Interviewer: The target is an integrase/recombinase from Salmonella enterica: MKANPAKGVSAPKAPRHLPKNIDVDDVNRLLDIDLNDPLAVRDRAMLEVMYGAGLRLSELVGLDIKHLDLDTGEVWVMGKGSKERRLPIGRNAVTWIEHWLDLRGLFASDEEALFLSKLGKRIFRA

The starting nanobody is: QVQLVESGGGSVQAGGSLRLSCAASGNISSIYTIGWFRQAPGKEREGVAALHLRHRIPYYADSVKGRFTVSLDNAKNTVYLQMNSLKPEDTALYYCAASLRNSLPNRLDPDFYDYWGQGTQVTVSA

Predicted structure:
Amino acid sequence: MKANPAKGVSAPKAPRHLPKNIDVDDVNRLLDIDLNDPLAVRDRAMLEVMYGAGLRLSELVGLDIKHLDLDTGEVWVMGKGSKERRLPIGRNAVTWIEHWLDLRGLFASDEEALFLSKLGKRIFRA
Amino acid sequence: QVQLVESGGGSVQAGGSLRLSCAASGNISSIYTIGWFRQAPGKEREGVAALHLRHRIPYYADSVKGRFTVSLDNAKNTVYLQMNSLKPEDTALYYCAASLRNSLPNRLDPDFYDYWGQGTQVTVSA
């Protein structure tokens, strides 16, 4: 299945400066991300959101499901002083978030956090 | 076009349970979210619960959390609102609504919704 999404890679260091003529299937093969590997999908979505919106790790961890506007491609981040900020995340991030949301239910059904640990709790809980 | 028909309303004593149904027909593949609203006489319509259909992500008003559960029967194109531990304050005309927007914020805001049912009465006696 070399034309399909890649498997086994969850590294945040995927190249960002690909040549403009590279086919999407070639990029997926190079990244080797398995769409059936839920934690790899989660990690890729986290990377795309953090990069796309310029989030600090603490802001990424704090994202809840209710912060997602997948129609406009934005996340709503609650800043200091309870000020809501709407940040664009880009089409890649929306795509990977939807892949993650398709698998997220395997870990929890009623959790507010967007990104979950394998135990079904907010990822990187202190 | 989308048509929504609510059913399951009725009278019940405080502490009792009812299950409301929202049956959708027409162009149902365009629906991203089904919401439940209620309106008591002399009051403004308020959001009660919502369900993002693809990812099965619910959202609840604080006043009903833990007592109400929203769910989807995909085979019947029907969303249910299971209402437990009912209180006299839950007495209202209940509406379901459908949104064509793939967005998770503001799902309890009536302006988010494009199509509305005609409502079903729920009456909870002391």
């Amino acid at each position: 299945m070399k034309a399909n999404p890649a498997k086994g890679v969850s590294a945040p260091k995927a190249p960002r400066h690909l040549p403009k003529n590279i086919d999407v299937d070639d990029v997926n093969r190079l990244l080797d991300i398995d769409l059936n590997d839920p934690l790899a999908v989660r990690d890729r979505a986290m990377l795309e959101v953090m990069y796309g919106a310029g989030l600090r790790l603490s802001e990424l961890v704090g994202l809840d499901i209710k912060h997602l506007d997948l129609d406009t491609g934005e996340v709503w981040v609650m800043g200091k002083g309870s000020k809501e900020r709407r940040l664009p995340i880009g089409r890649n991030a929306v795509t990977w978030i939807e892949h993650w949301l398709d698998l997220r239910g395997l870990f929890a059904s009623d959790e507010e956090a967007l990104f979950l640990s394998k135990l079904g709790k907010r990822i990187f809980r202190a | 076009q989308v048509q929504l028909v609510e059913s399951g309303g009725g009278s019940v004593q405080a502490g009792g349970s009812l299950r409301l149904s929202c049956a959708a027909s027409g162009n149902i593949s365009s629906i991203y979210t089904i919401g439940w609203f209620r309106q008591a006489p002399g009051k403004e319509r308020e959001g009660v619960a919502a369900l993002h259909l693809r990812h099965r992500i619910p959202y609840y008003a604080d006043s009903v959390k833990g007592r109400f559960t929203v769910s989807l029967d995909n085979a019947k194109n029907t969303v249910y609102l299971q209402m437990n531990s009912l209180k006299p304050e839950d007495t209202a005309l209940y509406y379901c609504a459908a949104s064509l927007r793939n967005s998770l914020p503001n799902r309890l805001d009536p302006d988010f919704y494009d199509y509305w049912g005609q409502g079903t009465q729920v009456t909870v006696s002391a």

Designer: Every structure and change in binding discussed here is a computer prediction, with nothing measured at the bench.

Interviewer: Numbering each chain sequentially, the first trial makes N106R and F112N in the binder's CDR3. N106 only grazes the target's W76, and F112 has no lasting contact. What happens?

Designer: The predicted effect is positive, and this becomes the parent sequence. R106 rests against W76 and forms a salt bridge with target E84, despite the like charge of target R86 nearby. Binder R101 also gains contact with target D71. The substitutions come together, so neither can take sole credit.

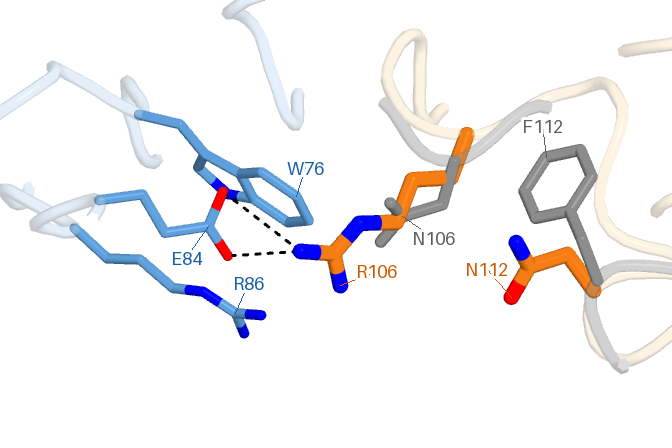
N106R and F112N are shown with target W76, E84 and R86, with old side chains gray, new ones orange and target residues blue. Here and below, any dashes link polar atoms that lie close in one sampled model; some don't hold up in repeat predictions, and the text doesn't count them.

Interviewer: What about Y32R in CDR1 with R54S in CDR2? Y32 has no stable partner, while R54 forms salt bridges with the target's E98 and D102.

Designer: That variant is far less likely to bind, by the model, which cannot place it reliably. Serine is short and uncharged, so losing the bridges to that acidic helix is a plausible cause, though Y32R may contribute.

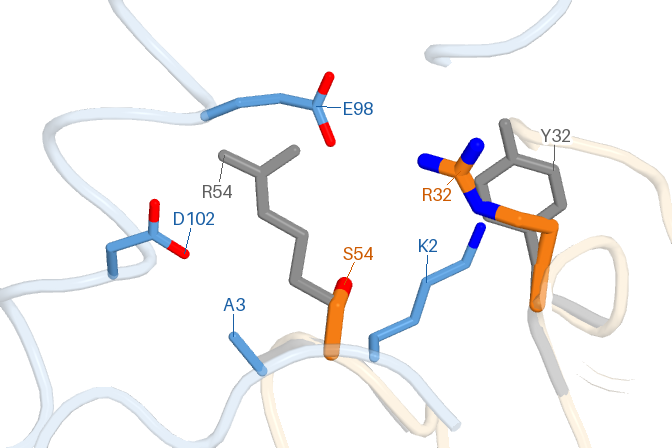
R54S and Y32R are overlaid on the parent's pose, with target K2, A3, E98 and D102.

Interviewer: In CDR3, L104 sits against target I65 and L68 and shares a backbone hydrogen bond with L68. How does L104I fare?

Designer: The predicted effect is strongly negative. The isoleucine keeps no consistent contact with the target. It is the same size as leucine but branches next to the backbone, which may suit this stretch of loop poorly.

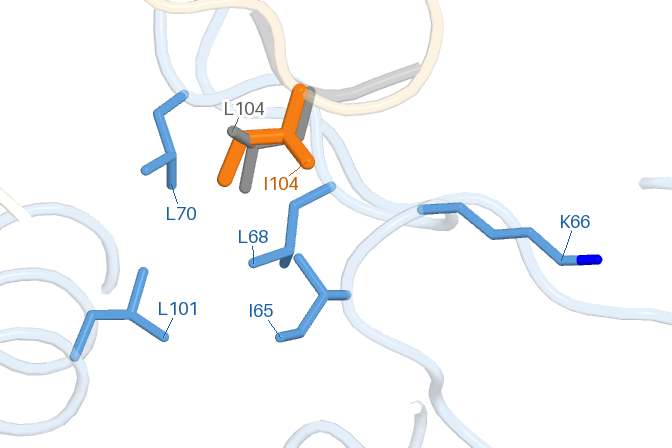
L104I is shown with target I65, K66, L68, L70 and L101.

Interviewer: The next trial pairs I28T in CDR1 with S103T in CDR3. I28 has no regular contact, and S103 hydrogen-bonds to target D69.

Designer: By the model, binding becomes much less likely. T103 keeps the hydrogen bond and also leans on D69, while T28 remains unengaged, so the contacts don't explain the drop.

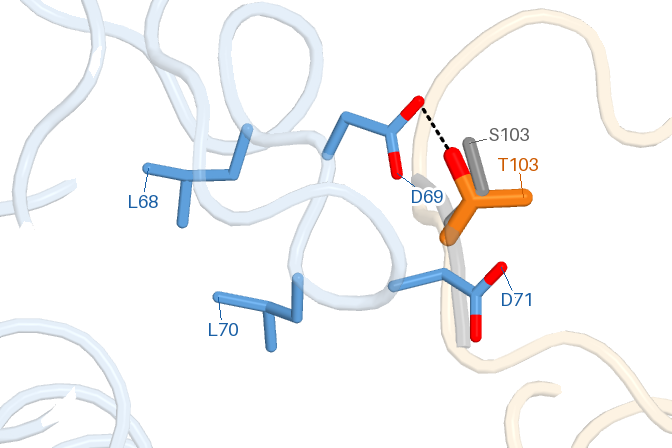
S103T appears beside target L68, D69, L70 and D71.

Interviewer: And R54Y with H55K, both in CDR2? R54 has its salt bridges to target E98 and D102, while H55 hydrogen-bonds to both acids and touches target L101.

Designer: The predicted effect is sharply negative, and no dependable complex emerges. Tyrosine lacks arginine's charge, and lysine lacks histidine's ring. Either could disturb the hold on the helix, and this trial cannot separate them.

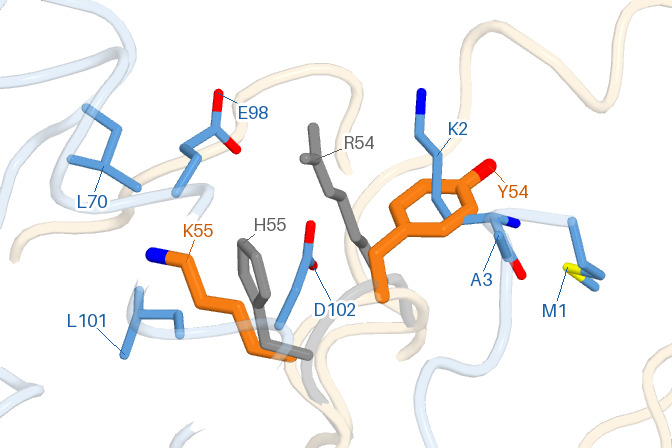
R54Y and H55K are overlaid on the parent's pose, with target residues including L70, E98, L101 and D102.

Interviewer: Back in CDR3, P105 lies against the target's L68, D69 and W76. What does P105I do?

Designer: It makes the design more likely to bind, by the model, and joins the parent sequence. I105 keeps those partners and adds target H67. Binder I57 gains contact with target L101, and binder S103 trades its hydrogen bond to D69 for simple packing. The larger hydrophobic side chain probably covers this patch better, though releasing proline's backbone constraint could also matter.

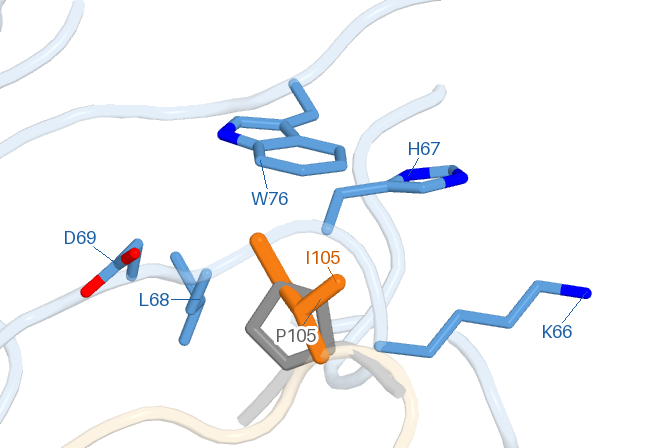
P105I is shown with target K66, H67, L68, D69 and W76.

Interviewer: L104I comes up again on this new parent sequence, where the leucine still touches target I65 and L68. What is the result?

Designer: A large negative effect is predicted. This time I104 touches I65, L68 and target L70 and keeps the backbone bond, while binder I105 adds another to L68. However, binder H55 loses its hydrogen bond to target E98, and binder S103 loses contact with target D69. The altered branching may shift how the binder sits, so more local contacts need not mean a better interface.

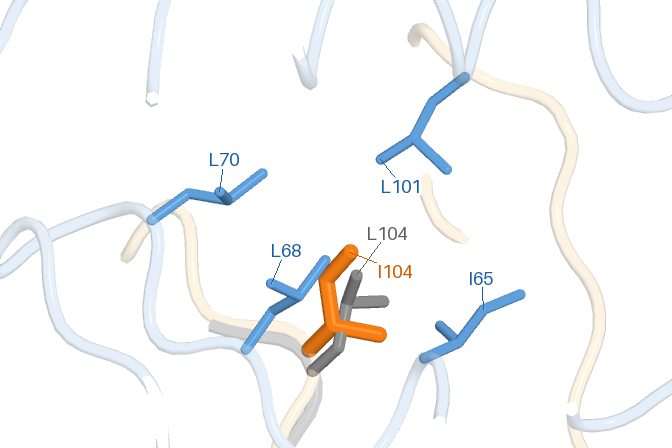
L104I appears with target I65, L68, L70 and L101.

Interviewer: Take I57R in CDR2 with L100Y in CDR3. I57 nestles against target I65 and L101, and L100 has no persistent contact.

Designer: The model finds this variant much less likely to bind and gives it no trustworthy placement. Putting a charge against two hydrophobic residues is a likely problem, but the tyrosine might also disturb CDR3.

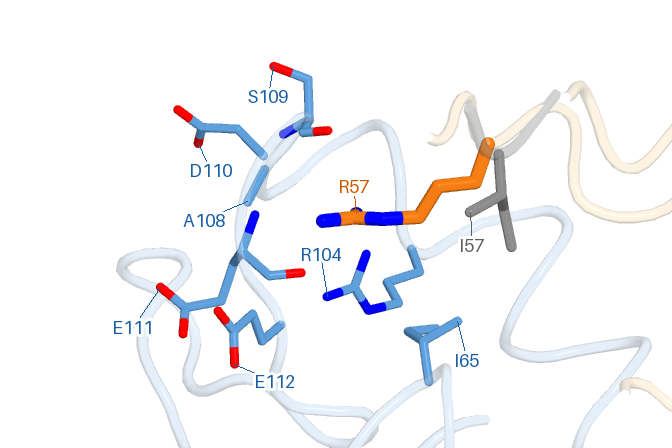
I57R is overlaid on the parent's pose, with target residues including I65, R104, S109 and D110.

Interviewer: What about H55K alone? The binder's histidine hydrogen-bonds to target E98 and D102 and rests on target L101.

Designer: Its predicted effect is strongly negative, with no convincing bound arrangement. A positive charge near those acids is apparently not enough. Histidine's compact ring may position its hydrogen bonds and cover L101 in a way a flexible chain cannot.

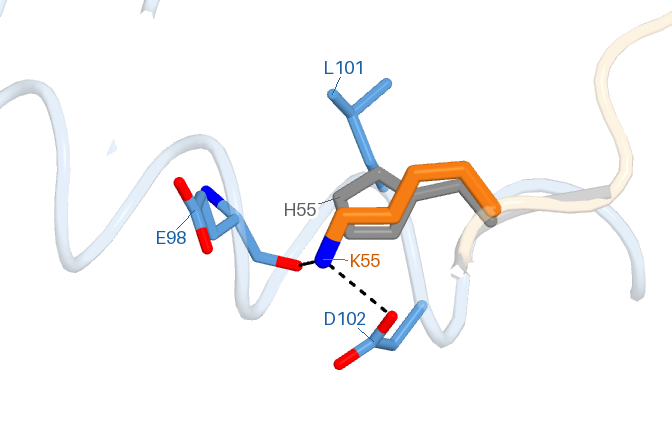
H55K is shown with target E98, L101 and D102.

Interviewer: Then comes L104F, replacing the binder leucine that contacts target I65 and L68.

Designer: Here the predicted effect is positive, and the substitution is carried forward. F104 retains both contacts and the backbone bond to L68, and also reaches target L101. The ring seems to fill this hydrophobic patch more fully and, like leucine, avoids branching next to the backbone.

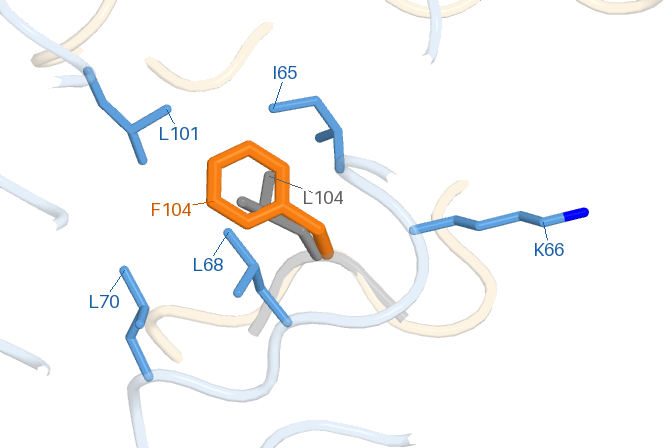
L104F is drawn with target I65, K66, L68, L70 and L101.

Interviewer: How does H55R compare? In this parent sequence, H55 touches target L101 and hydrogen-bonds to target E98 and D102, including D102's backbone.

Designer: It is less likely to bind, by the model, so histidine stays. R55 forms salt bridges with both acids and still touches L101, but binder R54 loses its own bridges to them. The two arginines appear to compete for the same partners. New contacts from binder F104 to target K66 and binder R106 to target W76 don't seem to compensate.

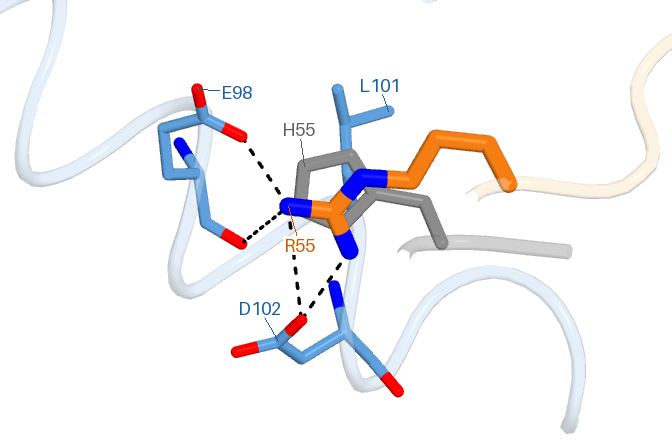
H55R appears with target E98, L101 and D102.

Interviewer: Another trial combines P58V in CDR2 with R101K in CDR3. P58 just brushes target S109, and R101 lies against target D71.

Designer: The predicted effect is about neutral, and the parent sequence is unchanged. V58 makes no lasting contact, while K101 still meets D71. Either long, positive side chain may serve beside that acid.

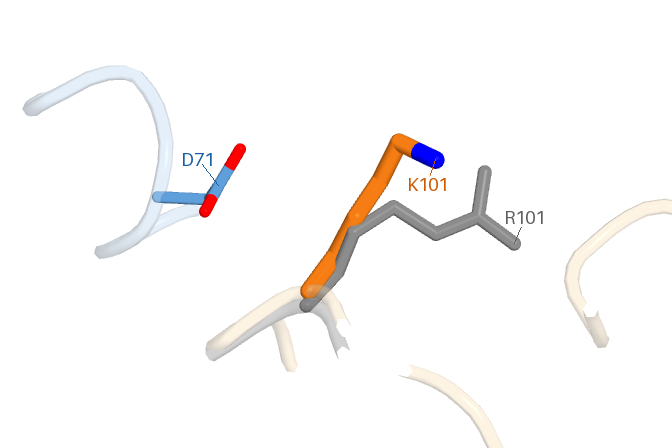
R101K is shown beside target D71.

Interviewer: What of H55K together with S103Y? Binder H55 engages target E98, L101 and D102, and binder S103 touches target D69.

Designer: Binding is far less likely, by the model, and the binder's position is uncertain. H55K had a similar effect alone, so this says little about tyrosine at 103.

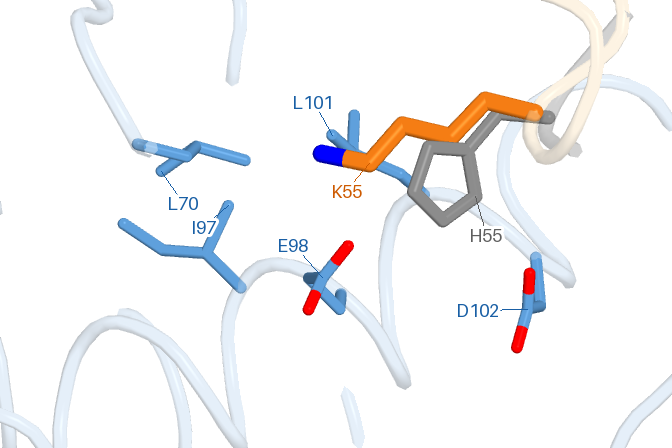
H55K is overlaid on the parent's pose, with target L70, I97, E98, L101 and D102.

Interviewer: And I28A with R106Q? Binder I28 has no stable contact, and in this parent sequence R106 only skims target W76.

Designer: The model sees essentially no change, and neither substitution is kept. Neither new residue holds a contact with the target. That suggests the salt bridge R106 made earlier is not essential in this design.

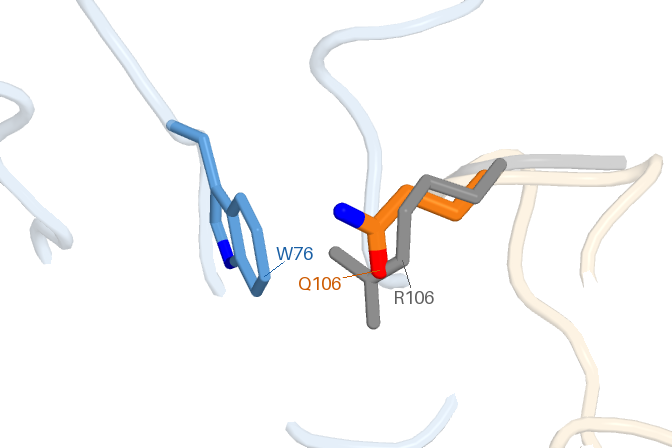
R106Q is drawn with target W76.

Interviewer: In CDR3, N102 lies along target L70 and D71, pairs with their backbones and hydrogen-bonds to target E98. What does N102D do?

Designer: The predicted effect is negative, so asparagine stays. The backbone bonds survive, but the aspartate puts a negative charge near E98 in place of the hydrogen bond. Binder R54 also stops packing against E98, and binder I57 loses target L101. Repulsion between the acids probably unsettles the neighbouring contacts.

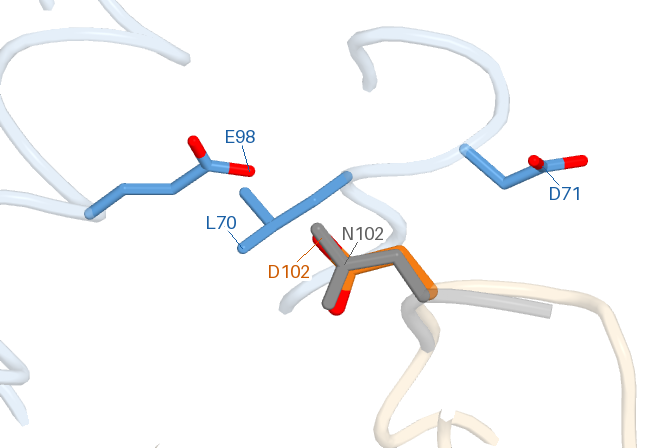
N102D is shown with target L70, D71 and E98.

Interviewer: Which design comes out best overall?

Designer: The one carrying L104F, P105I, N106R and F112N, which by the model is far more likely to bind than the starting nanobody: QVQLVESGGGSVQAGGSLRLSCAASGNISSIYTIGWFRQAPGKEREGVAALHLRHRIPYYADSVKGRFTVSLDNAKNTVYLQMNSLKPEDTALYYCAASLRNSFIRRLDPDNYDYWGQGTQVTVSA

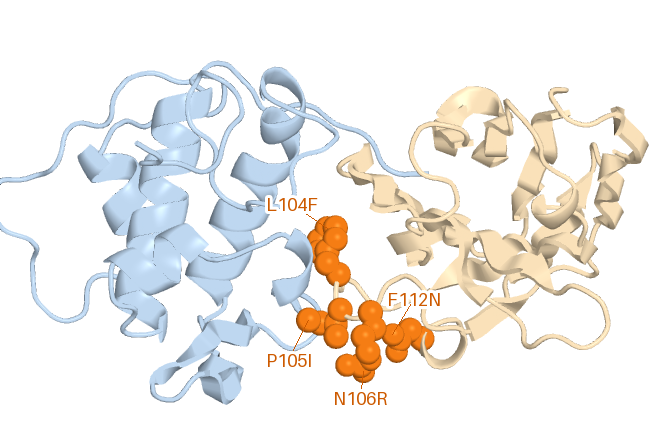
The whole final complex shows the target in pale blue and the binder in pale orange, with side chains that differ from the start as orange spheres.

Interviewer: So what does this target want from a binder?

Designer: The predictions favor specific polar partners for the target's acidic E98 and D102. On the binder, that means arginine at 54 for salt bridges, histidine at 55 for hydrogen bonds and packing, and neutral asparagine at 102, whose backbone also pairs with target L70 and D71.

They also favor hydrophobic cover for the target's I65, L68, L101 and W76, supplied by binder isoleucines at 57 and 105 and phenylalanine at 104, with its backbone bond to L68. Binder positions 58, 101 and 106 look more tolerant.

They argue against lysine or arginine at binder position 55, isoleucine at 104 and aspartate at 102. Replacing R54, charging position 57 or enlarging S103 also looks risky, though that evidence comes only from paired substitutions.